# Replacing residues in a nanobody against an S4 domain protein

The target was an RNA-binding S4 domain-containing protein from Pseudomonadota: MSFRPDEAAGPGQRCDVWLFRARLFKSRALAAACITSGAVRVERAGGVQRLSRPAAAIRPGDTLIFMRGGTLVRVTVLDLGARRGPPAEARRLYTQDGPPHAHSD

The starting binder was a 120-residue nanobody (VHH): QVQLQESGGGLVQAGGSLRLSCAASGSIIERSYAGWYRQAPGKQRELVAHSGLFGTTYYADSVKGRFTISRDNAKNTVYLQMNSLKPEDTAVYYCNALVRLSSTRPERYWGQGTQVTVSS

The site on the target took in the loops around Pro11 and Pro60, the stretch from Thr76 to Ala82, a helix carrying Glu89 through Leu93, and the strand from Tyr94 to Gln96. Numbering is sequential along each chain and follows no antibody scheme. Every structure and effect here came from a prediction of the interface, and none was measured.

## 1. Tyr33Ile/Leu53Asn

The model output for Tyr33Ile/Leu53Asn was impaired binding relative to the start. The pair removed an aromatic ring from CDR1 and made a CDR2 position polar. Neither design could be placed reliably on the target, so contacts offered no explanation. The start remained the incumbent.

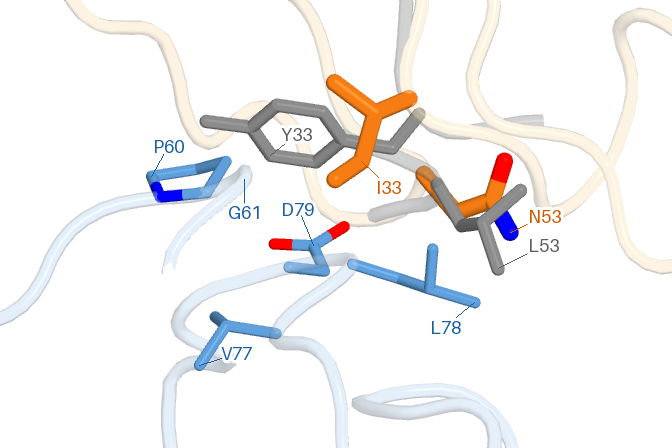
Tyr33Ile/Leu53Asn is overlaid with old side chains in gray, new ones in orange, and target residues, including Pro60, Leu78 and Asp79, in blue. The close-ups each come from a single predicted structure, whose polar contacts are dashed; the text counts only contacts that most of the models share.

## 2. Pro106Tyr

Pro106Tyr was flagged for a predicted affinity gain and became the incumbent. The nanobody now took up a defined position, with this CDR3 tyrosine lying against target Thr76, Leu78 and Thr95. A flat ring probably suited that patch of methyl groups, and removing proline may also have freed the loop backbone.

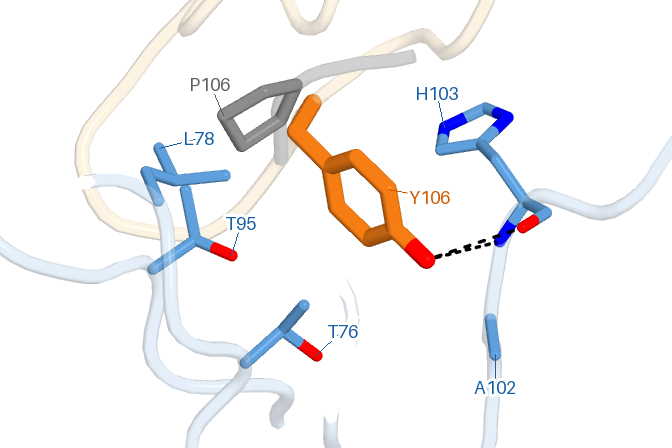
Pro106Tyr is overlaid beside target Thr76, Leu78 and Thr95.

## 3. Arg100Gln

In the Arg100Gln variant, modelled recognition of the target was poorer. In CDR3, Arg100 had rested against target Leu78 and Arg92 while hydrogen bonding to the backbone of Arg91 and Tyr94. With glutamine, the binding mode became uncertain. The shorter, neutral side chain may have been unable to reach those backbone groups.

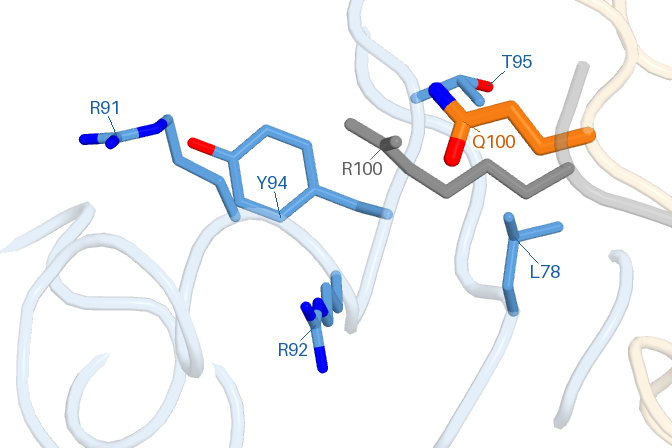
Arg100Gln is overlaid among target Leu78, Arg91, Arg92 and Tyr94.

## 4. Phe54Asn/Tyr58Trp

In the computational screen, Phe54Asn/Tyr58Trp was predicted to weaken binding greatly. Both CDR2 rings had touched the target, Phe54 at Arg92 and Tyr58 at Pro11 and Leu80, and the candidate had no dependable placement. Either lost hydrophobic surface at 54 or extra bulk at 58 could have been responsible.

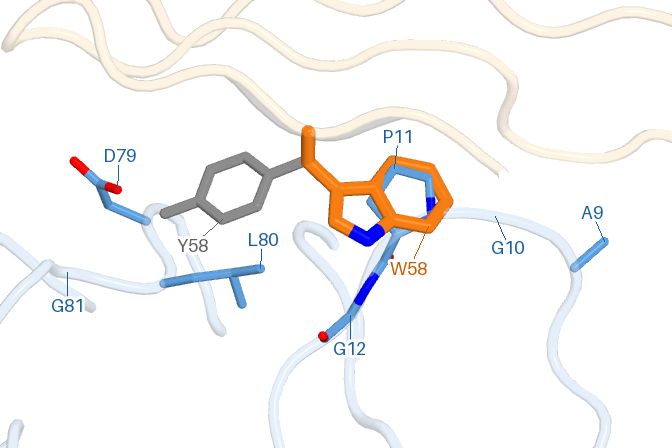
Tyr58Trp is overlaid near target Pro11, Leu80 and Gly81.

## 5. Ser103Pro

For Ser103Pro, the model returned severely impaired binding. Ser103 in CDR3 had shared a main-chain hydrogen bond with target Gln96, and with proline no clear complex emerged. Proline lacks an amide hydrogen and restricts backbone angles, either of which could have disrupted that pairing.

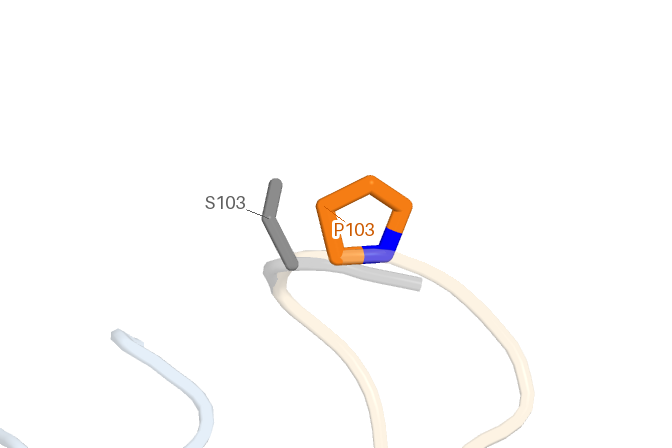
Ser103Pro is overlaid with no target residue near enough to draw.

## 6. Glu107Leu

Glu107Leu drew a flag for a large predicted affinity loss. This CDR3 glutamate had made no consistent contact with the target, yet leucine left the docking unresolved. The contacts did not explain the result, although an effect on loop shape or overall charge was conceivable.

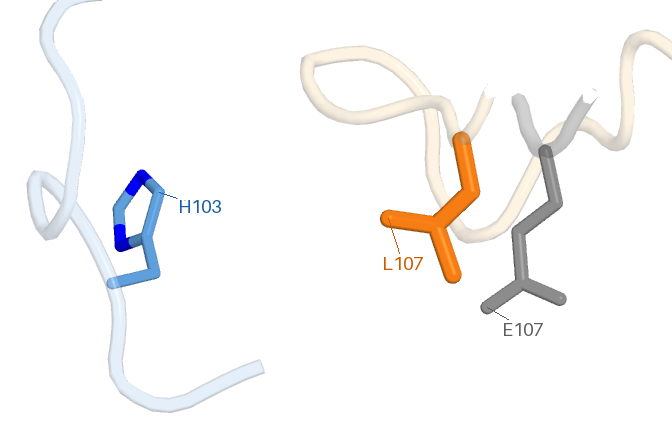
Glu107Leu appears with target His103.

## 7. Tyr33Thr/Tyr58Gln

With Tyr33Thr/Tyr58Gln, predicted recognition was better, and both replacements entered the incumbent. Tyr33 had leaned on target Pro60, Leu78 and Asp79. Threonine kept the latter two contacts and added hydrogen bonds to the Leu78 backbone and to Asp79, plausibly because its hydroxyl sat closer to the binder's main chain. Gln58 retained target Leu80 but lost Pro11. This candidate alone could not apportion the gain.

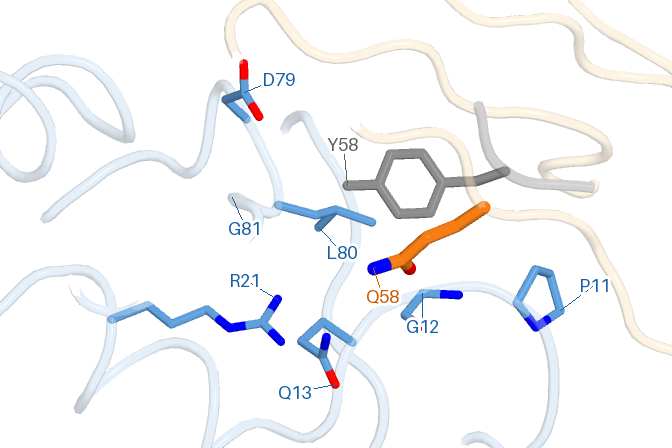
Tyr58Gln is shown by target Pro11, Leu80 and Gly81.

## 8. Tyr106Trp

The screen predicted that Tyr106Trp would weaken binding sharply. Tyrosine had covered target Thr76, Leu78 and Thr95, whereas the tryptophan candidate could not be positioned with confidence. Aromatic character alone seemed insufficient, and the fused rings may have been too large for the space.

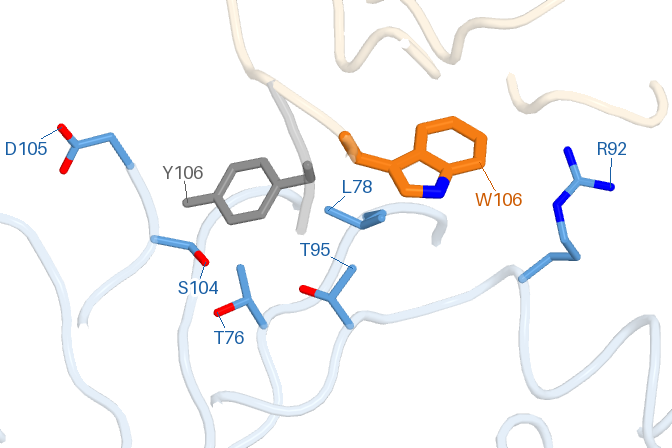
Tyr106Trp is overlaid against target Thr76, Leu78 and Thr95.

## 9. Arg100Glu/Tyr106Met

Model output for Arg100Glu/Tyr106Met showed heavily impaired binding. No reliable arrangement remained once arginine's hydrogen bonds to the target backbone and tyrosine's ring were both removed. Binder Arg100 had sat near the like charge of target Arg92, so an acid might look attractive, but a carboxylate cannot donate hydrogen bonds to backbone carbonyls. Methionine's share of the loss could not be separated out.

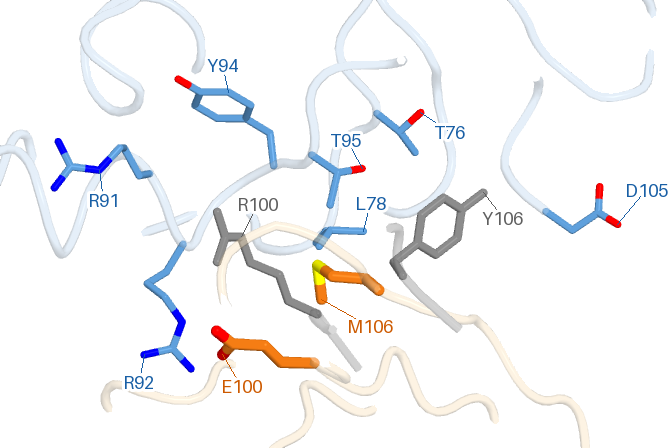
Arg100Glu/Tyr106Met is overlaid with target Thr76, Leu78, Arg91, Arg92 and Tyr94.

## 10. Gln58Tyr

The flag on Gln58Tyr was a predicted affinity gain, and this reversion was carried forward. Glutamine had touched only target Leu80, while tyrosine also reached Pro11 and hydrogen bonded to the Gly81 backbone. Elsewhere, binder Thr33 shifted its packing from target Leu78 to Pro60, binder Leu98 left Leu78, and binder Tyr106 left Thr95.

The new incumbent differed from candidate 2 only by Tyr33Thr, which identified threonine as the helpful half of candidate 7.

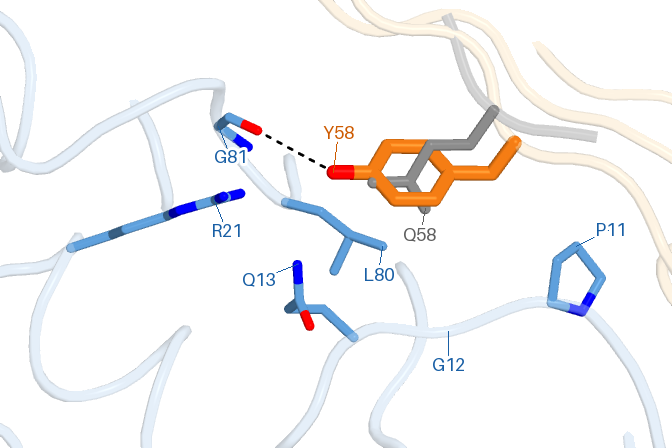
Gln58Tyr appears beside target Pro11, Leu80 and Gly81.

## 11. Ser103Asn/Thr104Ile

In the Ser103Asn/Thr104Ile variant, computed recognition was far poorer. Asn103 preserved the main-chain bond to target Gln96, and Ile104 packed against that residue where threonine had only grazed it. Binder Leu98 regained target Leu78, while binder Phe54 lost Asp79. These modest changes did not account for so large a drop.

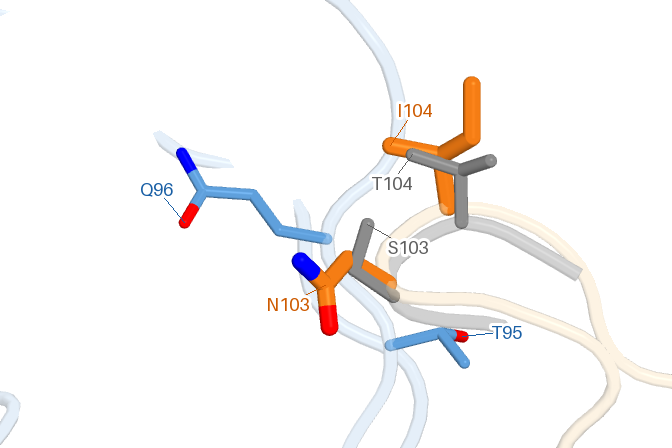
Ser103Asn/Thr104Ile is shown with target Thr95 and Gln96.

## 12. Phe54Leu/Tyr106His

Phe54Leu/Tyr106His was predicted to leave binding about unchanged, so the incumbent stayed. Leu54 kept target Asp79, Arg92 and Leu93, lost Glu89, and bonded to Asp79 through its own backbone. His106 still covered target Thr76 and Leu78 and added a hydrogen bond to Thr95.

Among other shifts, binder Arg108 gained a bond to the target Pro60 backbone, and binder Thr33 lost its bond to Asp79. A smaller hydrophobe at 54 and a smaller ring at 106 appeared tolerable together, though opposing effects may have cancelled.

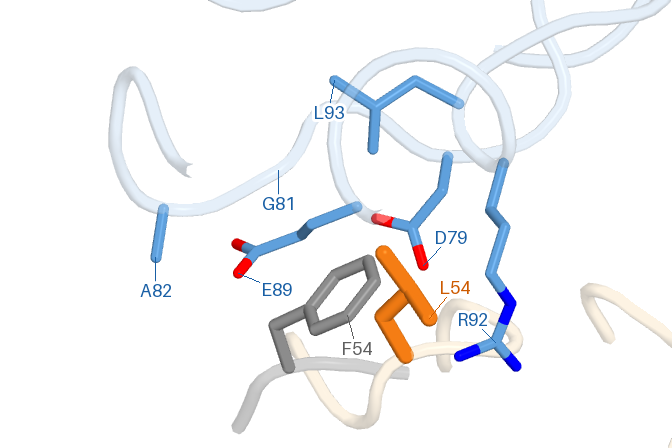
Phe54Leu sits among target Asp79, Glu89, Arg92 and Leu93.

## 13. Arg100Lys/Arg108Ile

The model reported impaired binding for Arg100Lys/Arg108Ile. Lys100 maintained the contact with target Leu78 and the bonds to the Arg91 and Tyr94 backbone, but lay against Thr95 instead of Arg92. Arg108, also in CDR3, had skimmed target Pro60 and Gly61, and isoleucine made no lasting contact. The cost could have come from either replacement.

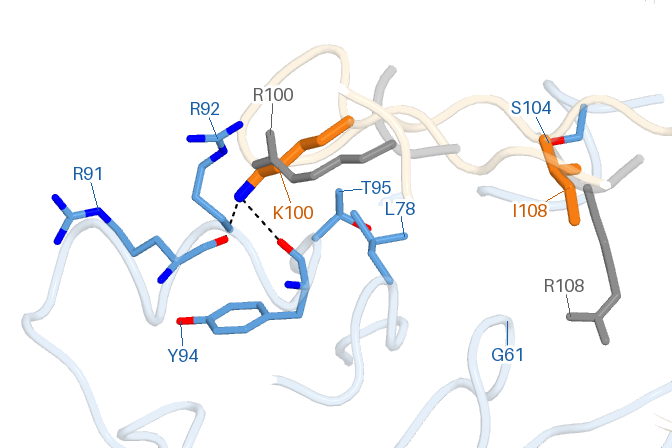
Arg100Lys/Arg108Ile is drawn with target Gly61, Leu78, Arg91, Arg92 and Tyr94.

## 14. Leu53Ile/Tyr59Phe

Leu53Ile/Tyr59Phe earned a flag for a computed affinity gain and became the incumbent. Ile53 kept the hydrogen bond from its backbone to target Asp79 and added packing against Arg92. Phe59, like the tyrosine before it, only brushed target Pro11. Nearby, binder Thr56 exchanged contact with target Ala82 for a bond to the Gly81 backbone, and binder Phe54 lost Asp79. The beta-branched isoleucine may have settled CDR2 more favorably, but neither replacement was tested alone.

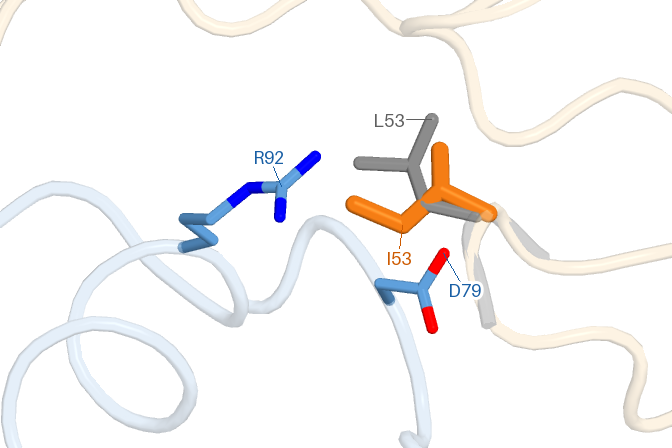
Leu53Ile appears next to target Asp79 and Arg92.

## 15. Gly52Leu

For the Gly52Leu variant, predicted recognition was much poorer. This CDR2 glycine had scarcely met target Asp79. Leucine pressed on Asp79 and Leu80, and binder Phe54 also picked up Asp79. However, binder Thr33 lost its bond to Asp79, and binder Leu47 and His50 lost target Arg59 and Leu80, respectively. The added bulk probably displaced more valuable neighboring contacts.

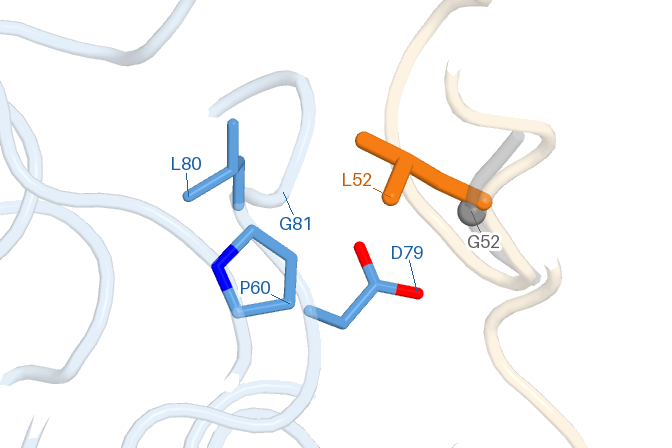
Gly52Leu is shown near target Pro60, Asp79 and Leu80.

## 16. Tyr106Pro

In the screen, Tyr106Pro was predicted to weaken binding substantially. Proline still touched target Thr76 and Leu78, as well as Thr95, but the nanobody shifted. Binder Arg105 formed a salt bridge with target Glu43 while approaching the like charge of Arg74, and binder Leu47, His50 and Ile53 lost their packing with target Arg59, Leu80 and Arg92. Together with candidate 2, this suggested that tyrosine helped orient the whole binder.

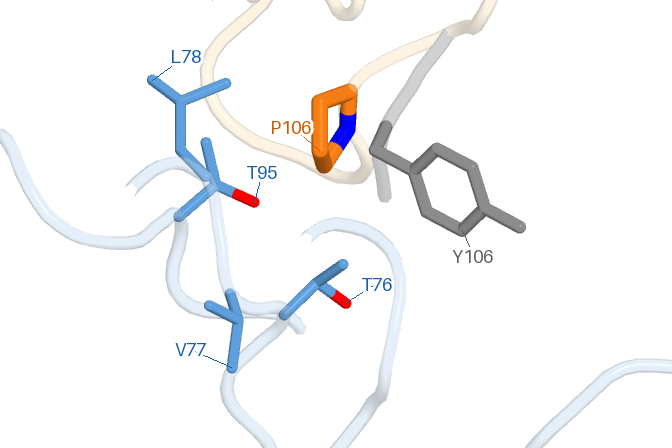
Tyr106Pro is overlaid by target Thr76, Val77, Leu78 and Thr95.

## 17. Arg105Tyr

The model output for Arg105Tyr was impaired binding. Both side chains made only glancing contact with target Thr95, and binder Thr56 regained target Ala82. The contacts left this loss in CDR3 unexplained.

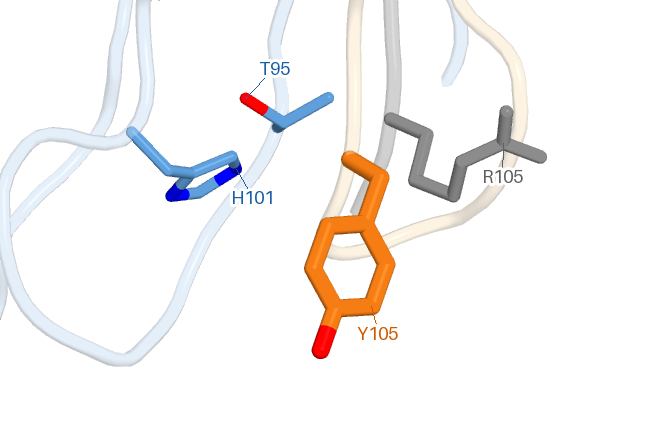
Arg105Tyr appears with target Thr95 and His101.

## The resulting design and what the target wanted

The best design was candidate 14, which carried Tyr33Thr/Leu53Ile/Tyr59Phe/Pro106Tyr. It had a confidently modelled interface and was predicted to bind far better than the start.

Its sequence was: QVQLQESGGGLVQAGGSLRLSCAASGSIIERSTAGWYRQAPGKQRELVAHSGIFGTTYFADSVKGRFTISRDNAKNTVYLQMNSLKPEDTAVYYCNALVRLSSTRYERYWGQGTQVTVSS

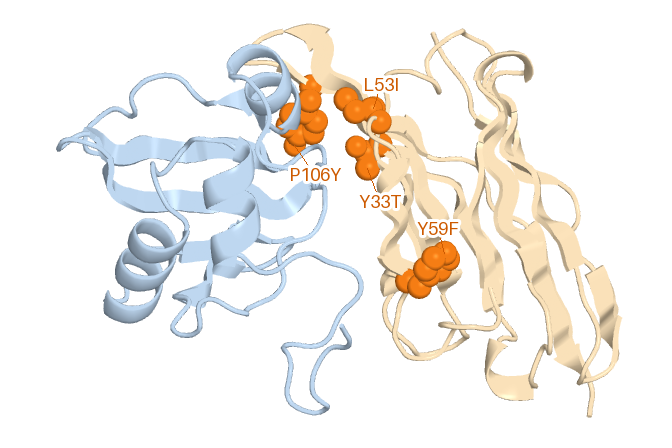
The whole complex shows the target in pale blue, the binder in pale orange, and side chains that differ from the start as orange spheres.

The predictions favored a binder that surrounded target Leu78, Asp79 and Leu80 and hydrogen bonded to exposed backbone. In CDR1, that meant a small hydroxyl-bearing threonine at 33. In CDR2, they favored glycine at 52, hydrophobic side chains at 53 and 54 against the target helix, and tyrosine at 58 over target Pro11 and Leu80, with Ile53 supported only alongside Phe59. Binder Leu47, His50, Thr56 and Leu98 supplied further contacts but were never varied.

In CDR3, the predictions favored arginine at 100 reaching the target backbone, serine at 103 paired with target Gln96, and a single aromatic ring at 106, with tyrosine best supported. They argued against bulk at 52, glutamine at 100, proline at 103 or 106, and tryptophan at 106. They also disfavored trading Arg105 or Glu107 for more hydrophobic residues, even though neither made substantial contact with the target.